# Side-chain replacements in a nanobody against UPF0102 protein R6G80_04585

The target was UPF0102 protein R6G80_04585 from Actinotignum urinale: MSTLPPIPPAPRDVGKWGEDIAGEYLESQGYTILERNWRDGRHGELDFICDAPGHDTGVAVEVKTRRAFSSVPAYGAISRKKLHRIRQLYAQWLNEHPSRRSVKNVCIDALTLDVSPSGWLHLYHMRNVS

The starting nanobody, numbered sequentially along its chain, was: DVQLVESGGGLVQAGGSLGLSCAASGTSGATLLAGWYRQAPGKQREMVATSGAFSRANYADSAKGRFTISRDNAKNTVYLQMNSLKPEDTAVYYCNYIFLKAGGVARAYWGQGTQVTVSS

Folding the sequences together gives this model.
């Protein structure tokens, strides 16, 4: 039987569940995870800060977990406001980590986890949405 | 195809301990989540413990402080050490793995279950 296990009912617990899965996924794809849930006080939080495979590109990864109830595939579009905030947060993180300034490229990825009632988990990794 | 083999269940007196193990075979995909769930007669299957990214463990309130989940990724095996067992821990215990498949799709697999019975 290939049904998904019981998923936490509370929204914050679903988010933590999805972030654990996202972390394992990113490592399986050759990403090096540098930060999880990095906070800059009042400015907000980054879900993941990574180096992409090849180590030329620094990546902020925004994770979104959804309970899909239809067959319509959807990936989360990150709003312009959210992208702007992610850029600000990542710049601040780089400012605090001078050894990371030699990274040649910086981008933002979106990783959407769609939970299917049919027992499949769909991971849609949209690279460089910025 | 993926096969999960649970072991370590049995009959134990209250206050005792059991170690469960679950070995996964038949996959080359990455493990995205591994965990233990239990189902007592007449009840829904519930999470006991899961092991996620970088060995981050999550526990049901009923298990915190008594149970410990661990993984051996080289052996594709997940363990549950259960201490200070109580009669209410009596259930069939199932392991579950979520594996990454091709194309960004992941699938969950269940073991057949192992009975744990805690007598007073």

All structures and effects on binding are computed rather than measured, and they may be mistaken.

1. Leu33Met + Asn96Glu was predicted to impair binding severely. In the parent sequence, Leu33 of CDR1 lay against Trp17 and Ile21 on a target helix, and Asn96 of CDR3 against the target's Pro5. The mutant could not be placed reliably. A charge beside proline may have been costly, but the methionine could also have been responsible.

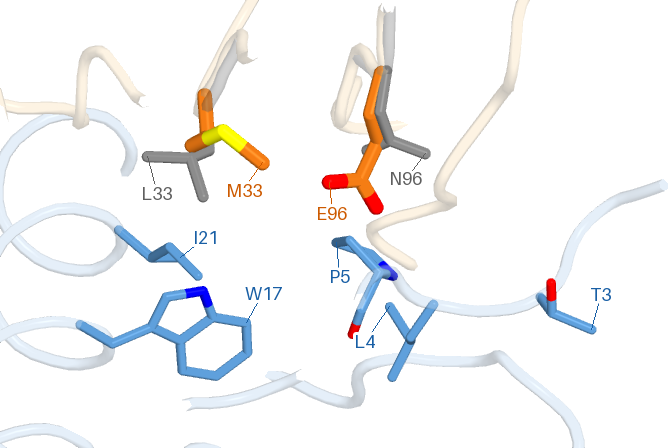
Leu33Met + Asn96Glu laid onto the parent's pose near target Pro5, Trp17 and Ile21, with old side chains gray, new ones orange and target residues blue. In every panel, a dashed line is a polar contact in that particular model; the description keeps to bonds found in a majority of the models.

2. Leu33Phe + Ala108Leu + Tyr109Val underperformed badly in silico. The binder's Ala108 had rested on target Leu4, while its Tyr109 only grazed target Met1. Larger side chains at 33 and 108 may have crowded the interface, although no dependable pose emerged to show it.

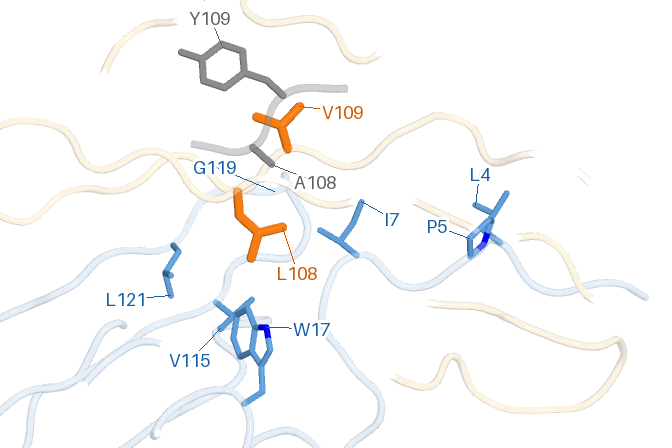
Ala108Leu + Tyr109Val near target Leu4, Pro5, Trp17 and Leu121.

3. Ala53Val + Arg56Lys, both in CDR2, brought a large predicted loss of binding and an uncertain pose. Ala53 had sat against target Gly23 and Glu24, its backbone hydrogen-bonded to the latter. Arg56 had formed a salt bridge with target Asp20 and a hydrogen bond to the target backbone at Lys16. Valine is bulkier than alanine, and lysine offers fewer hydrogen bonds than arginine; either could have mattered.

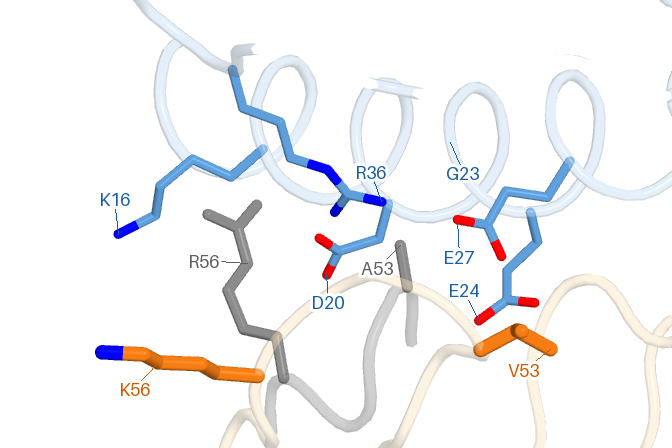
Ala53Val + Arg56Lys laid onto the parent's pose near target Lys16, Asp20, Gly23 and Glu24.

4. Gly52Ser + Ala53Tyr + Tyr109Trp also fell far behind in silico, with no settled pose. The binder's Gly52 had only brushed target Asp20 and Glu24. As Ala53 lay close against the helix, a ring there may not have fitted.

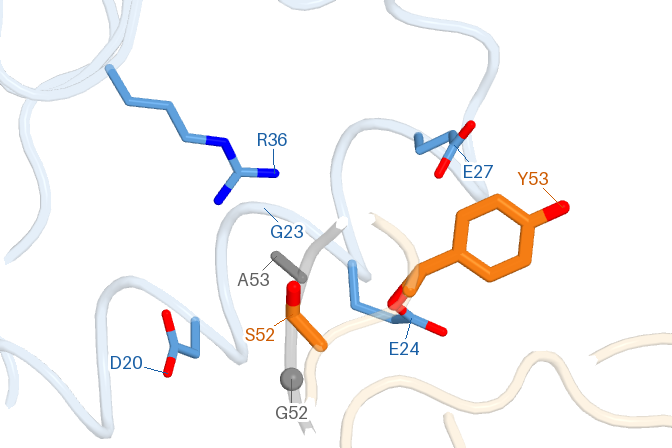
Gly52Ser + Ala53Tyr near target Asp20, Gly23, Glu24 and Glu27.

5. Ala30Ser + Leu32Asp + Leu100Arg was predicted to impair binding greatly. Ala30 had been peripheral, but the binder's Leu32 had covered target Ile21, Glu24, Tyr25 and Leu123, and its Leu100 had also met Tyr25. The mutant lacked a credible pose, plausibly because charges now faced a largely hydrophobic patch, with aspartate next to the acidic Glu24.

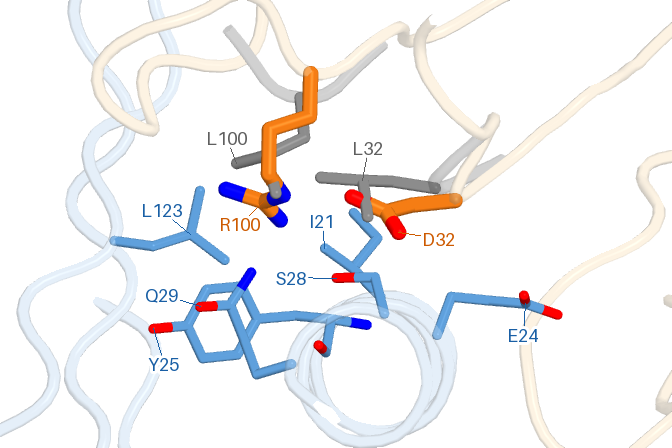
Leu32Asp + Leu100Arg laid onto the parent's pose near target Ile21, Glu24, Tyr25 and Leu123.

6. Phe54Asn + Arg56Lys + Arg107Trp underperformed in silico. The pose shifted, and Asn54 only skimmed target Glu24 and Glu27, where phenylalanine had made firmer contact. Lys56 lacked the salt bridge to target Asp20 and approached the like-charged target Arg36. Trp107 kept contact with target Trp120 but lost the hydrogen bond to target Ser2.

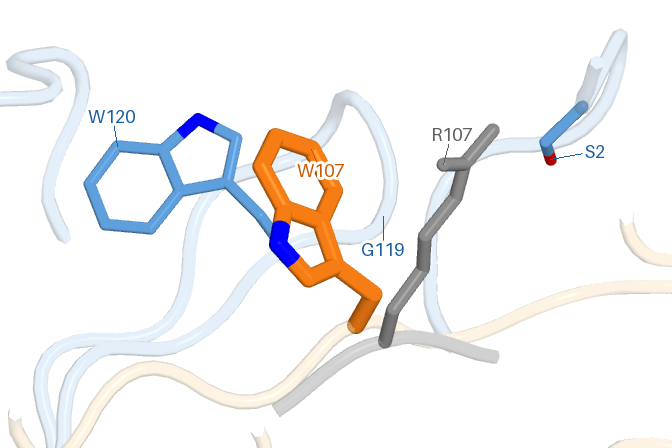
Arg107Trp near target Ser2, Gly119 and Trp120.

7. Phe54Ser + Arg107Lys outperformed the parent sequence in silico. Ser54 gave up phenylalanine's contacts with target Glu27 and Ile33 but hydrogen-bonded to target Glu24. Lys107 stayed against target Trp120 and exchanged the bond to target Ser2 for one to the target backbone at Ser118. A hydroxyl suits an acidic neighbor, and lysine pairs a greasy stem with a polar tip, so either may have helped. This mutant became the parent sequence.

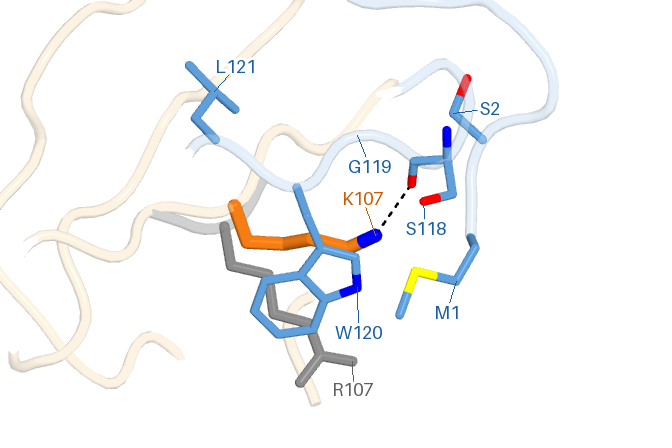
Arg107Lys near target Ser2, Ser118 and Trp120.

8. Leu32Ser + Leu100Val + Lys107Ala was predicted to impair binding sharply. Val100 still reached target Tyr25, but Ser32 lost that ring and Ala107 left target Trp120. The binder's Val105 also lost Trp120, and its Ala108 lost a backbone hydrogen bond to target Gly119. Shorter side chains seemed to loosen the hold on both the helix and the target's strand at 119–123.

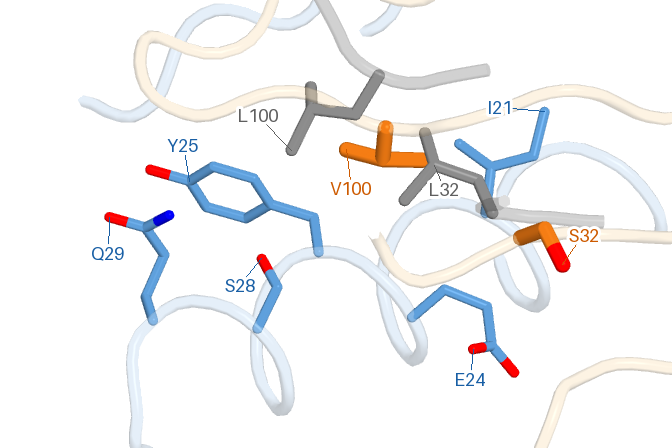
Leu32Ser + Leu100Val near target Ile21, Glu24 and Tyr25.

9. Gly52Pro + Ser54Arg + Ala106Met underperformed by a wide margin in silico. The parent's Ser54 had bonded to target Glu24, and its Ala106 had paired backbone to backbone with target Leu121. Proline might have distorted CDR2, but the mutant's placement was too uncertain to explain the loss.

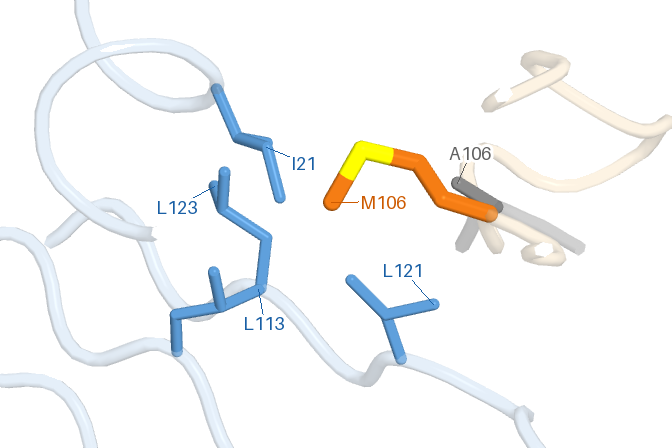
Ala106Met near target Ile21, Leu121 and Leu123.

10. Leu33Ile + Asn58Phe + Leu100Arg gave a steep predicted drop in binding, and no trustworthy pose. The binder's Leu33 had touched target Ile21, while Asn58 lay at the fringe of target Lys16 and Asp20. Isoleucine preserved the hydrophobic character, so suspicion fell more on the other replacements, including arginine in place of the leucine against target Tyr25.

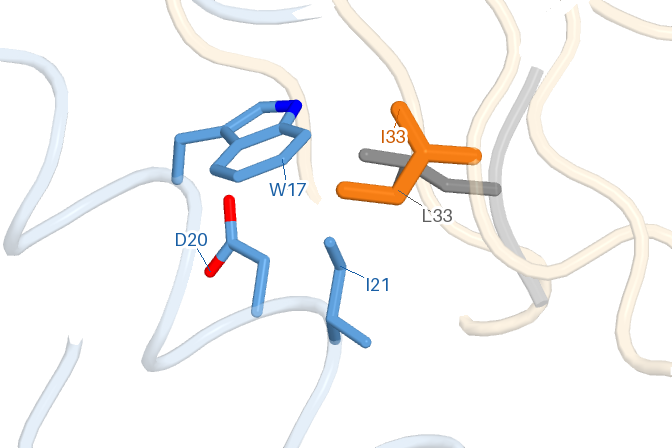
Leu33Ile near target Trp17, Asp20 and Ile21.

11. Leu32Ile + Leu100Ala was predicted to impair binding. Ile32 kept leucine's contacts with target Glu24 and Tyr25, whereas Ala100 lost Tyr25 and only grazed target Gln29. The pose moved, and the backbone hydrogen bond between binder Gly104 and target Leu123 disappeared. Alanine was probably too short to brace CDR3 against the helix.

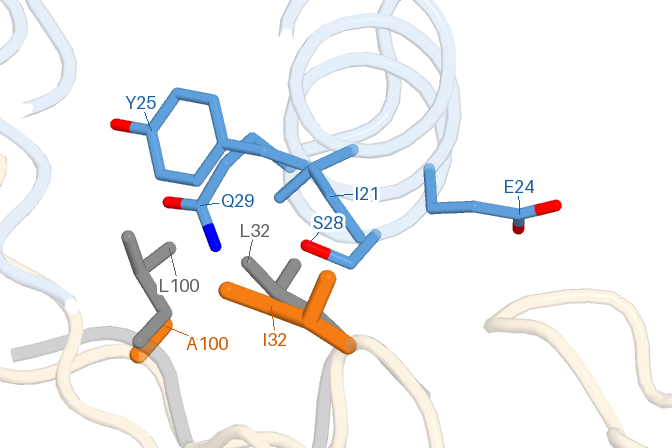
Leu32Ile + Leu100Ala near target Glu24, Tyr25 and Gln29, with the old binder laid onto the new pose.

12. Ser54His + Leu100Thr trailed far behind the parent sequence in silico. His54 bonded to target Glu24 through both backbone and side chain, and touched target Glu27. However, Thr100 made no lasting contact, and the binder's Leu32 also lost target Tyr25. Uncovering that ring may have outweighed the gains in CDR2.

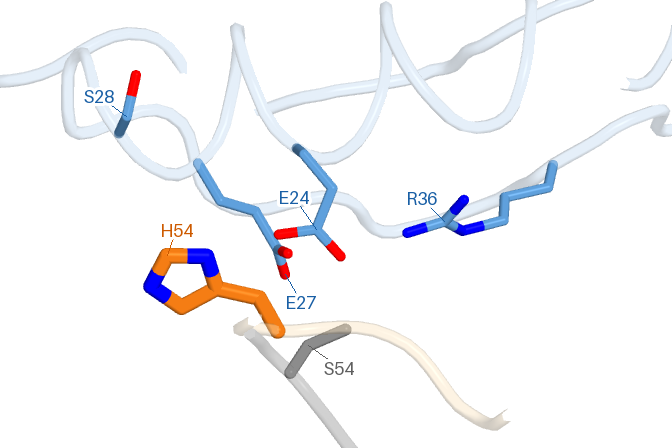
Ser54His near target Glu24, Glu27 and Arg36.

13. Leu32Thr + Gly52Lys + Gly104Ala was predicted to impair binding heavily. The replacements touched Leu32 against target Glu24 and Tyr25, Gly52 near Glu24, and Gly104, whose backbone paired with target Leu123. With no convincing pose for the mutant, the cause stayed unresolved.

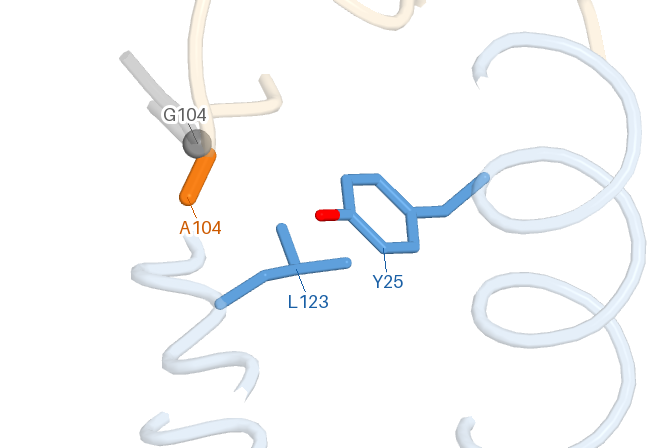
Gly104Ala near target Tyr25 and Leu123.

14. Gly104Leu + Ala106Met underperformed greatly in silico. Both residues kept their backbone bonds to the target strand. Leu104 added contact with target Tyr25 and Leu123, and Met106 with target Ile21, Leu121 and Leu123. Yet the binder's Leu100 lost Tyr25 and its Trp110 lost target Leu4, suggesting that the added bulk displaced existing contacts.

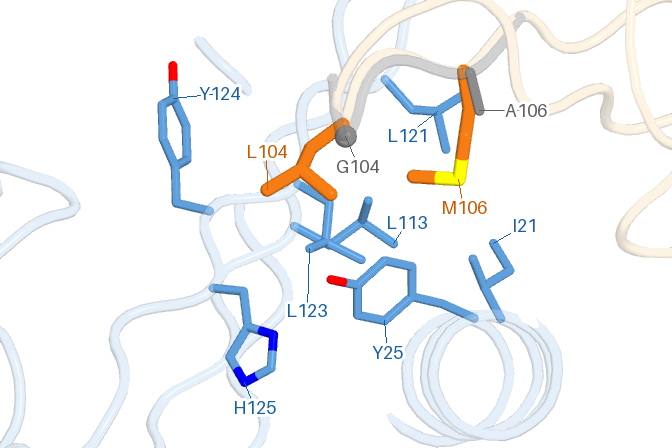
Gly104Leu + Ala106Met near target Ile21, Tyr25, Leu121 and Leu123.

15. Leu33Ile + Gly52Tyr + Gly103Pro was predicted to improve binding. Ile33 kept target Ile21 and added target Asp20. Where glycine had scarcely reached the helix, Tyr52 lay across target Asp20 and Glu24 and hydrogen-bonded to Asp20. Pro103 only brushed target Tyr25, but may have stiffened CDR3. The binder's Gly104 gained a backbone hydrogen bond to Tyr25 and its Arg56 a salt bridge to Glu24, although its Leu32 lost Tyr25. No replacement could be credited alone, and all were carried into the new parent sequence.

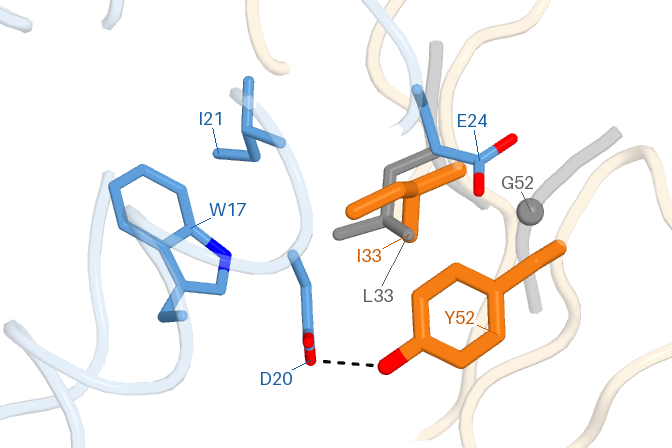
Leu33Ile + Gly52Tyr near target Trp17, Asp20, Ile21 and Glu24.

16. Leu32Arg + Gly104Ser underperformed severely in silico. Arg32 formed no salt bridge with target Glu24 and merely grazed it. Ser104 remained paired with target Leu123 but lacked glycine's bond to target Tyr25. The binder's Leu100 also lost Tyr25, and its Arg56 lost the bridge to Glu24, which together may explain the decline.

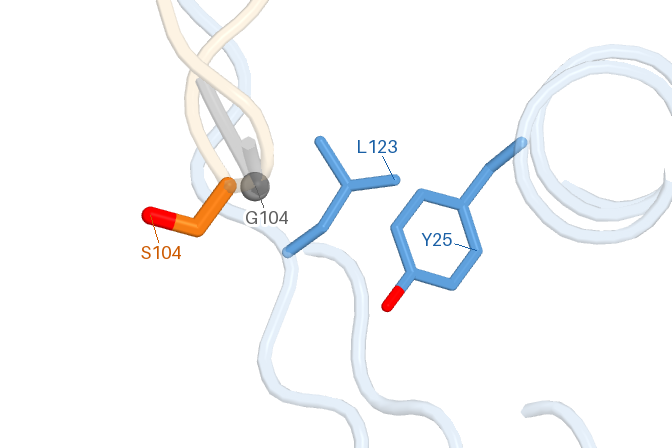
Gly104Ser near target Tyr25 and Leu123.

17. Gly104Tyr + Val105Met was predicted to impair binding. Met105 touched target Trp120 and His122, as valine had. Tyr104 kept the backbone pairing with target Leu123 and leaned on that residue and target Tyr25, but lost the hydrogen bond to Tyr25. The extra surface apparently did not compensate.

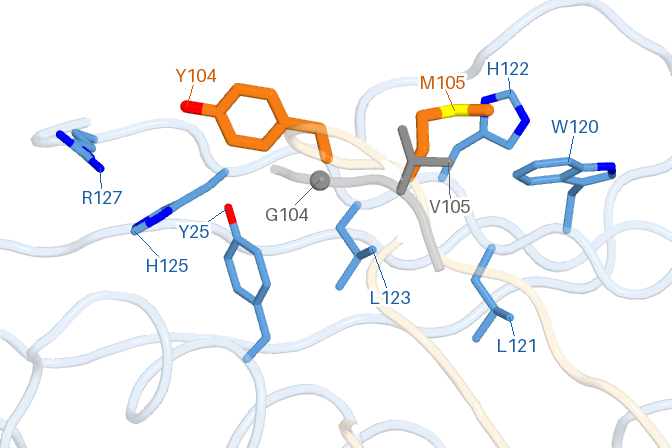
Gly104Tyr + Val105Met near target Tyr25, Trp120, His122 and Leu123.

The best design was mutant 15, carrying Leu33Ile + Gly52Tyr + Phe54Ser + Gly103Pro + Arg107Lys. It far outperformed the starting nanobody in silico and had a confidently predicted interface: DVQLVESGGGLVQAGGSLGLSCAASGTSGATLIAGWYRQAPGKQREMVATSYASSRANYADSAKGRFTISRDNAKNTVYLQMNSLKPEDTAVYYCNYIFLKAPGVAKAYWGQGTQVTVSS

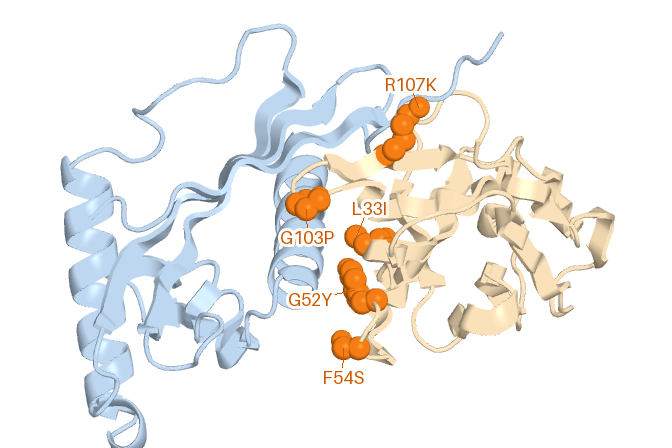
The final complex, with the target pale blue, the binder pale orange and side chains that differ from the start as orange spheres.

The predictions favored a binder that held the target's helix, strand and N-terminal loop together, though the joint replacements left individual preferences inferred. On the helix, they favored hydrophobic binder residues, Ile33 and Ile98, against target Ile21, and Leu100 against target Tyr25. The acidic target residues Asp20 and Glu24 suited the binder's Tyr52, Arg56 and the backbone of a small Ala53, with Leu32 resting on Glu24. Ser54 was retained but made no notable contact in the final model.

Along the strand, the favored arrangement paired the backbones of binder Gly104, Ala106 and Ala108 with target Leu123, Leu121 and Gly119, while binder Val105 and Lys107 covered target Trp120. The framework's Trp110 met the target's loop from Leu4 to Pro6, with binder Arg45 and Tyr94 also against Leu4.

The predictions argued against polar or charged residues at binder position 32, shorter or charged ones at 100, lysine at 56, any side chain tried at 104, and added bulk at 53, 106 or 108. They favored keeping the backbone pairing and the cover over target Tyr25 ahead of simply adding contact.